User: What surface does this 88-residue minibinder cover on its target, a CBS domain-containing protein?

Target: MSAVREFMTTDAQCVKENQSLADAARMMLDLDCGSLPICGDDGKLTGMITDRDIVLKCVAAGRDPREMVARDLATGRPHWIDADANVDAAIEMMERYQVRRLPVIADHKLVGIISQGDIARNYSEERVGELVEHISERSRMQPSS

Starting binder: SNNNAGLSGAERRRKRRNFRDVLEFLVQAFEEGNPAFILILFFQAILKRLGDELLDESVEDLKEAMKLVEQGNKAAAMREIERLLREQ

This is the structural model for those sequences.
């Protein structure tokens, strides 16, 4: 059983609630990602913001991304997962809620981000490696006799 | 190239046994409800790491099942994997 913390990226960057949408977009560019968690001053997750949110809710609405802040788009309930949850639960949530990234929480704080890329890179390697080892163990358990 | 050329009967039986293990893994992976992108990665990793431990026809069977998943037909892919397992 593999926990989310084993797959997650631990250097998660967080947009502060009072940072501008322009700053958030810059962070997305620098990190090569399309979504970021929004955190309060206490480090707790307060929402998620996506590049789609900025395009649709700011730019298309005729608003200035230098004047709007992340809090302005932090609506609804963010989807998140516990660091000690099984990675299968993260996969299920990503499919159910149609998200590619989930904030990871431990002790009420953002401790990381888990992405489909993190899972694909590590989960398939782990699971197939187990298959390879299973085949090798069966051969060792069936000596020529 | 033909990886089957010159295989002994024992070597062919070993490779069929390996294929049975692969098929059991895949049935479990489908039954766990993994999304298509995970299943495709399992197929790709199996072909890369275990392709030489399988008969040519087994490799082609896996490629065809993977194609069904890529086309969005997980149910057909699972039925094919289950059929292949029954034949082993």

Reply: It covers a helical surface, with a hydrophobic strip of target V128, L131, V132 and I135 flanked by R127 and R138, and a neighboring patch around I91, A120 and Y123. The binder's second and third helices supply most of the contacts. All structures and outcomes here come from computational predictions, with nothing measured.

User: What does D21N+V22T+L50D do to the starting binder?

Reply: In helix 2, binder D21 touches target I135 and forms a salt bridge with R138, while binder V22 grazes target L131. In helix 3, L50 rests against target L131, V132 and I135. Predicted affinity decreases sharply, and the variant cannot be placed reliably. Burying a charge at position 50 is a plausible cause, though the changes are not separated. The start remains the running best.

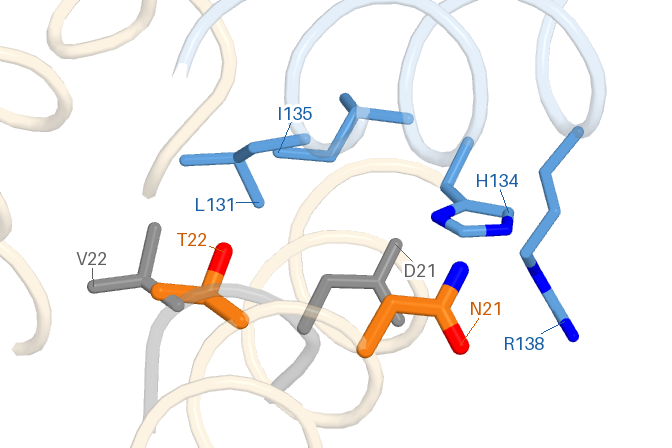
D21N+V22T near target L131, H134, I135 and R138, with old side chains gray, new ones orange and target residues blue. These views use one predicted model apiece and draw its polar contacts as dashes; the discussion ignores those that don't recur across predictions.

User: How about Q28V?

Reply: Binder Q28, in helix 2, only brushes target R127. The change is predicted to be tolerated, without a gain, and is not kept. Valine makes no lasting target contact, suggesting that the glutamine contributes little.

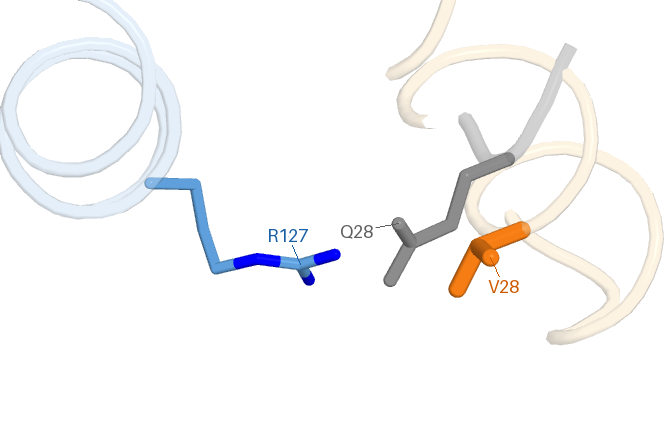
Q28V beside target R127.

User: What happens with D21E?

Reply: The binder's aspartate meets target I135 and pairs with R138. Predicted affinity stays about level, so the running best stands. The longer glutamate keeps both contacts and adds a hydrogen bond to target H134, which apparently brings little net benefit.

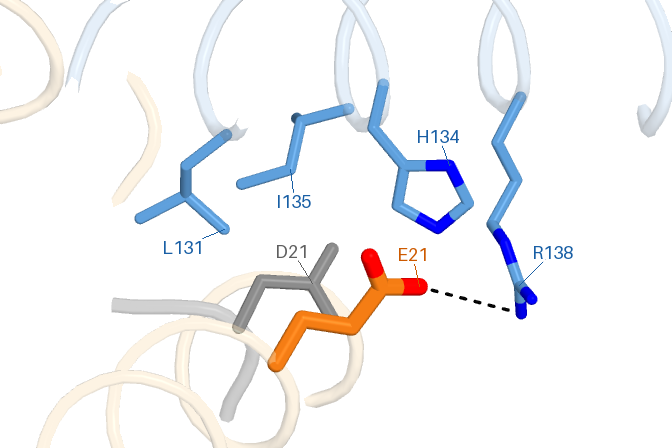
D21E with target L131, H134, I135 and R138.

User: And A10Y+D21S+R49M?

Reply: Binder A10, in helix 2, has no stable partner, D21 has its salt bridge to target R138, and R49, in helix 3, lies against target V132. The modelled interface improves, and this variant becomes the running best.

Binder Y10 reaches the target's terminal S144 and S145, S21 touches target I135 and hydrogen-bonds to R138, and M49 covers target V128 and V132. Binder K48 also gains a salt bridge to target E125, while I46 leaves target L131. Methionine probably suits the hydrophobic strip better than arginine does, but no single change can take the credit.

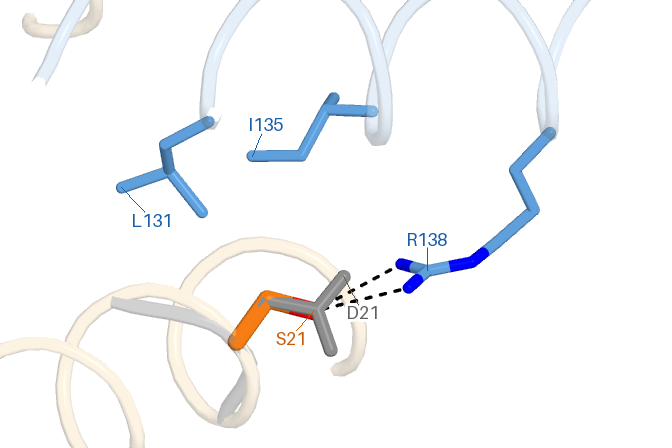
D21S near target L131, I135 and R138, with the old binder laid onto the new pose.

User: What follows from Y10V+K48Y?

Reply: Binder Y10 contacts the target's tail, and K48, in helix 3, pairs with target E125. This is a far poorer predicted binder, and it is dropped. No dependable binding arrangement emerges. Losing the tyrosine's reach or the lysine's charge could matter, as could valine's weak preference for helices.

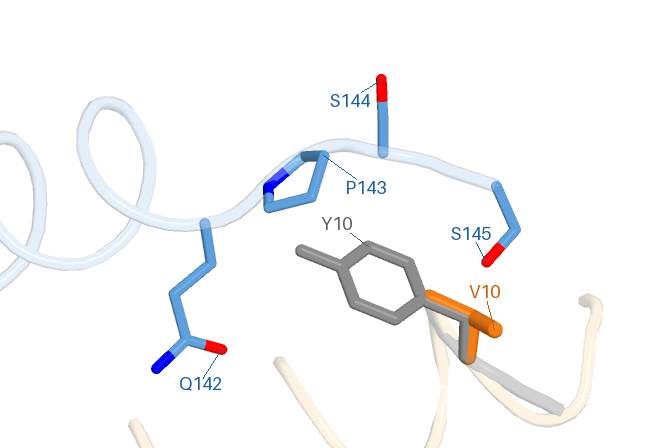
Y10V near target Q142, P143, S144 and S145, with the variant laid onto the earlier design's pose.

User: How does F37Y+I38T fare?

Reply: Both sit early in binder helix 3, where F37 now skims target A120 and I38 rests against it. The modelled interface is about as good as before, and neither change is kept. Binder Y37 settles on target A120 and T38 meets target Y123, while the K48 salt bridge disappears. This patch seems to accept somewhat more polar side chains.

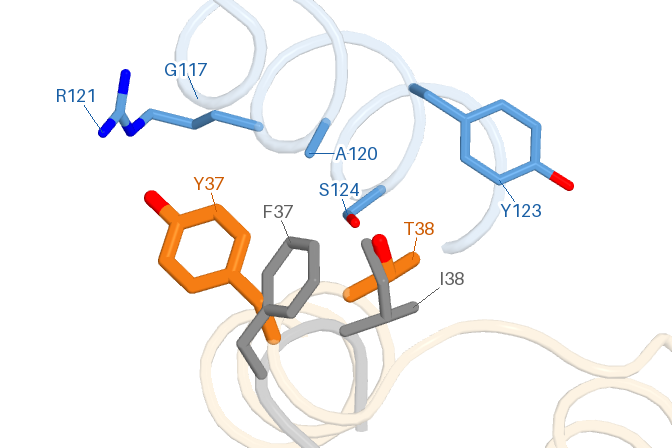
F37Y+I38T among target G117, A120, R121, Y123 and S124.

User: What about A45K?

Reply: Binder A45, in helix 3, sits against target E125 and V128. The change is predicted to be damaging, so the running best holds. K45 touches target V128 and forms a salt bridge with E125, and binder I46 regains target L131. However, binder K48 loses its bridge to E125, and M49 loses target V128. The lysine may simply displace its neighbors' interactions.

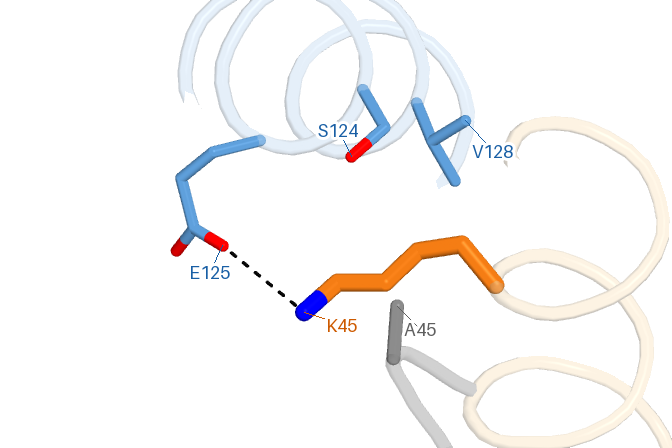
A45K with target S124, E125 and V128.

User: What is the effect of V22W?

Reply: Binder V22 makes only glancing contact with target L131. The modelled interface deteriorates severely, and the variant is discarded. Its placement is too uncertain to read contacts from, but tryptophan may be too bulky to fit between the binder's helices and the target.

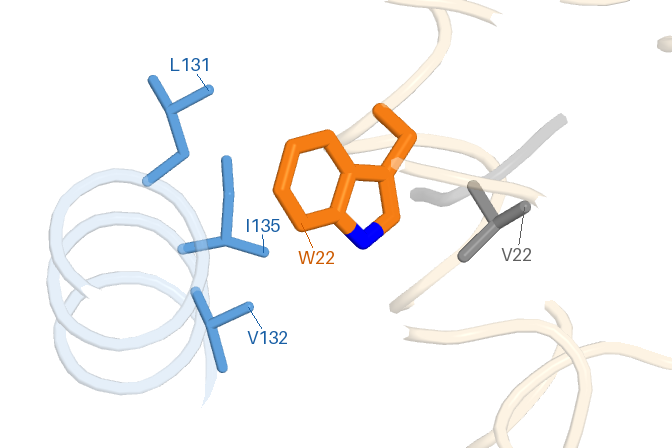
V22W near target L131, V132 and I135.

User: And Y10L+M49Y?

Reply: Binder Y10 lies on target S144 and S145, and M49 on target V128 and V132. Predicted affinity decreases, leaving the running best in place. L10 finds no regular partner, while Y49 leaves the valines to touch and hydrogen-bond with target E125. Either lost tail contact or lost hydrophobic cover could be responsible.

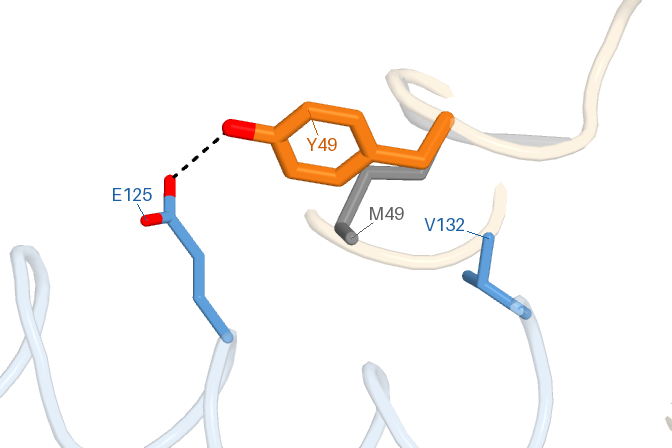
M49Y near target E125 and V132, with the old binder laid onto the new pose.

User: What does L41G do?

Reply: Binder L41, in helix 3, leans on target A120. The change is predicted to be advantageous and joins the running best. Glycine itself just grazes target S124, but binder F37 gains target I91 and I119, and binder A45 gains target S124. Although glycine usually destabilizes a helix, removing the side chain here probably lets its neighbors settle closer to the target.

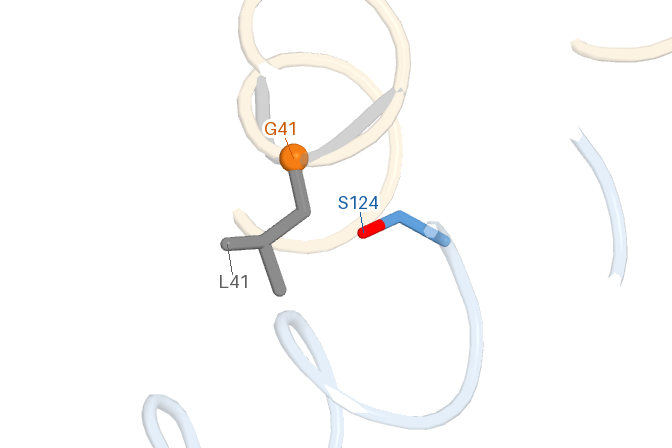
L41G beside target S124, with the old binder laid onto the new pose.

User: How does F42H compare?

Reply: Binder F42, in helix 3, nestles against target Y123, S124 and R127. Predicted affinity is essentially unchanged, and phenylalanine stays. Histidine holds the same partners and adds hydrogen bonding to S124, including a backbone interaction. That may only repay the cost of taking a polar ring out of water.

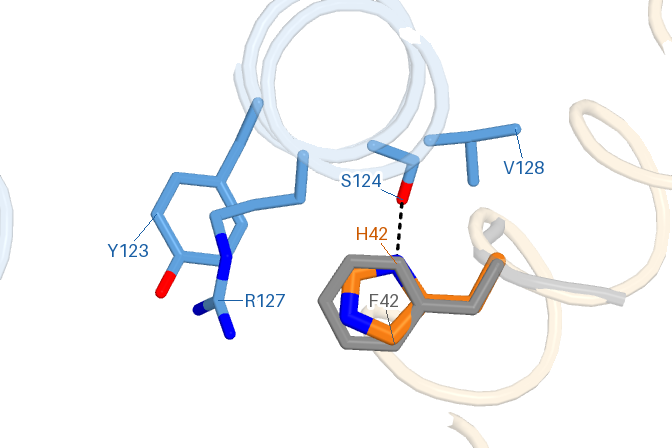
F42H with target Y123, S124, R127 and V128.

User: And F42V, at the same position?

Reply: This removes the ring that meets target Y123, S124 and R127. It too is predicted to be tolerated, without displacing the running best. Valine retains only Y123, so the ring's other contacts appear dispensable.

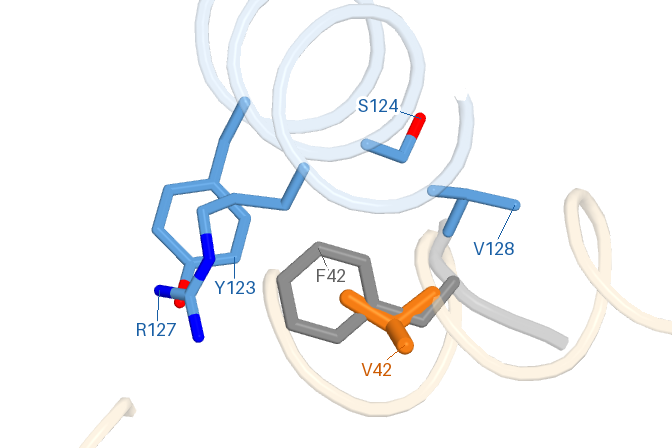
F42V with target Y123, S124, R127 and V128.

User: What comes of S21I?

Reply: Binder S21 touches target I135 and hydrogen-bonds to R138. The variant is neither a better nor a poorer predicted binder, so serine remains. Isoleucine lies against both residues without the hydrogen bond, suggesting that nonpolar contact can stand in for it.

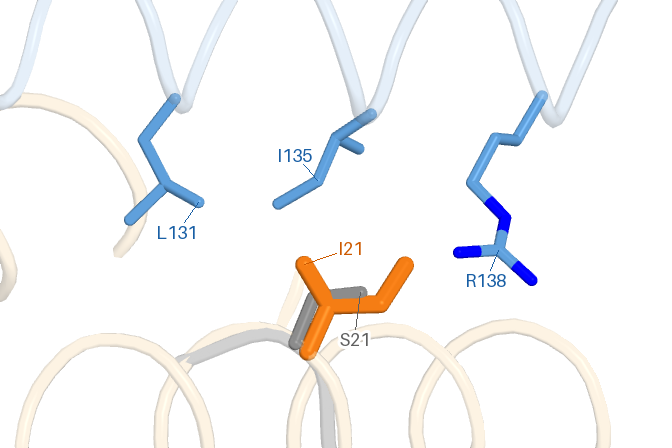
S21I near target L131, I135 and R138.

User: What about N34L+F37H+M49A?

Reply: Binder N34, in the loop before helix 3, has no persistent contact. F37 meets target I91, Q116 and I119, and M49 covers target V128 and V132. The modelled interface deteriorates, and the changes are dropped.

Binder L34 skims target Y123 and R127, H37 keeps only Q116, and A49 scarcely reaches V132. Binder I38 gains a backbone hydrogen bond to target S124 and I46 regains target L131, while A45 loses S124. Reduced hydrophobic contact at 37, 49 or both is the likely cost.

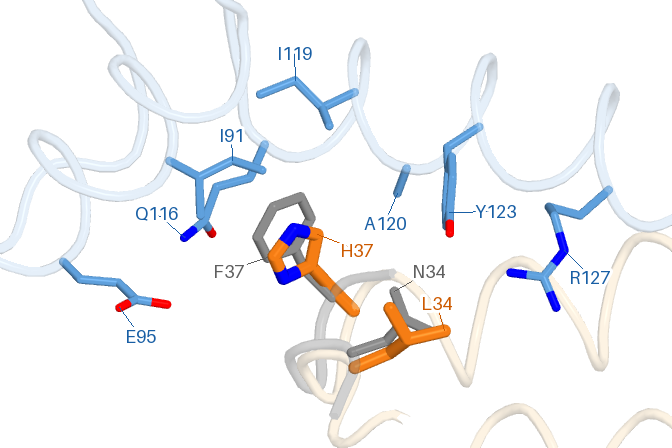
N34L+F37H among target I91, Q116, I119, Y123 and R127.

User: How does A45K+E53L turn out?

Reply: Binder A45 now touches target S124 and V128, while E53, in the loop after helix 3, has no settled partner. Predicted affinity increases, making this the running best. K45 lies along target S124, E125 and V128, and L53 lightly touches target I135. Binder I46 recovers target L131, and M49 loses target V128.

A45K alone lowers predicted affinity when L41 is present, so the difference could come from room opened by G41, from leucine replacing a charge near the hydrophobic strip, or from both.

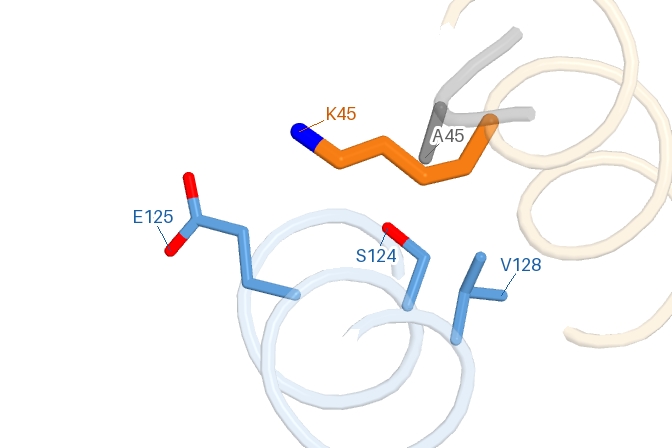
A45K with target S124, E125 and V128.

User: What happens with R17E+I38W+I46F?

Reply: Binder R17, in helix 2, lies against target R138 despite their like charges. I38 contacts target I119 and Y123, and I46 contacts target V128 and L131. The combination is predicted to be highly damaging and is not kept. There is no trustworthy bound structure to inspect. Glutamate should complement R138, so crowding by the larger aromatic rings is a reasonable guess, but no change is isolated.

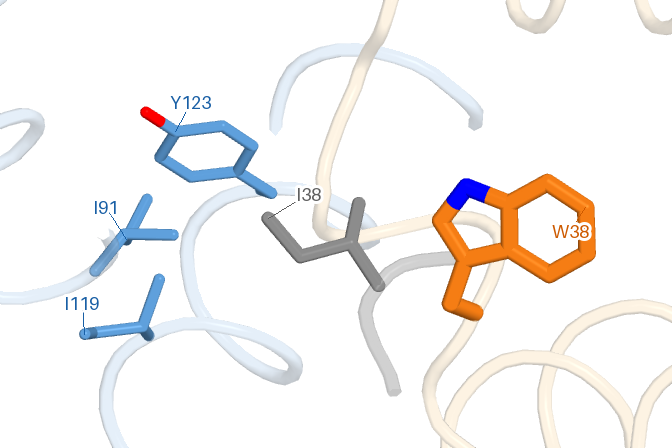
I38W near target I91, I119 and Y123, with the variant laid onto the earlier design's pose.

User: Which design is best overall?

Reply: The one carrying A10Y+D21S+L41G+A45K+R49M+E53L. It is a far better predicted binder than the start, with a confidently modelled interface.

Final binder: SNNNAGLSGYERRRKRRNFRSVLEFLVQAFEEGNPAFILIGFFQKILKMLGDLLLDESVEDLKEAMKLVEQGNKAAAMREIERLLREQ

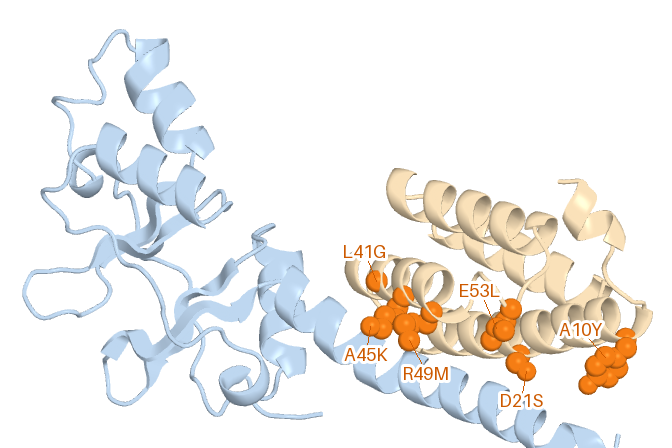
The final complex, with the target pale blue, the binder pale orange and side chains that differ from the start as orange spheres.

User: What does this target want from a binder?

Reply: The predictions favor hydrophobic cover of target V128, L131, V132 and I135, supplied by binder F25, I46 and L50. Binder P35, F37 and I38 cover the patch around target I91, I119 and Y123. Polar contacts line the edges: binder E32 pairs with target R127, S21 hydrogen-bonds to target R138, and Y10 now hydrogen-bonds to target Q142. F25, E32 and P35 are never varied, so their roles rest on modelled contacts alone.

The clearest single preference is for glycine over leucine at binder position 41, while 21 and 42 accept both polar and nonpolar side chains. Y10, K45, M49 and L53 are favored only as parts of combinations, and K45 depends on context.

The predictions argue against tryptophan at 22. Less directly, because other changes accompany them, they discourage a charge at 50, large aromatics at 38 and 46, tyrosine at 48, and giving up contact at 10, 37 or 49. Added hydrogen bonds or salt bridges alone bring no predicted gain here, and a close fit along the hydrophobic surface appears to matter more.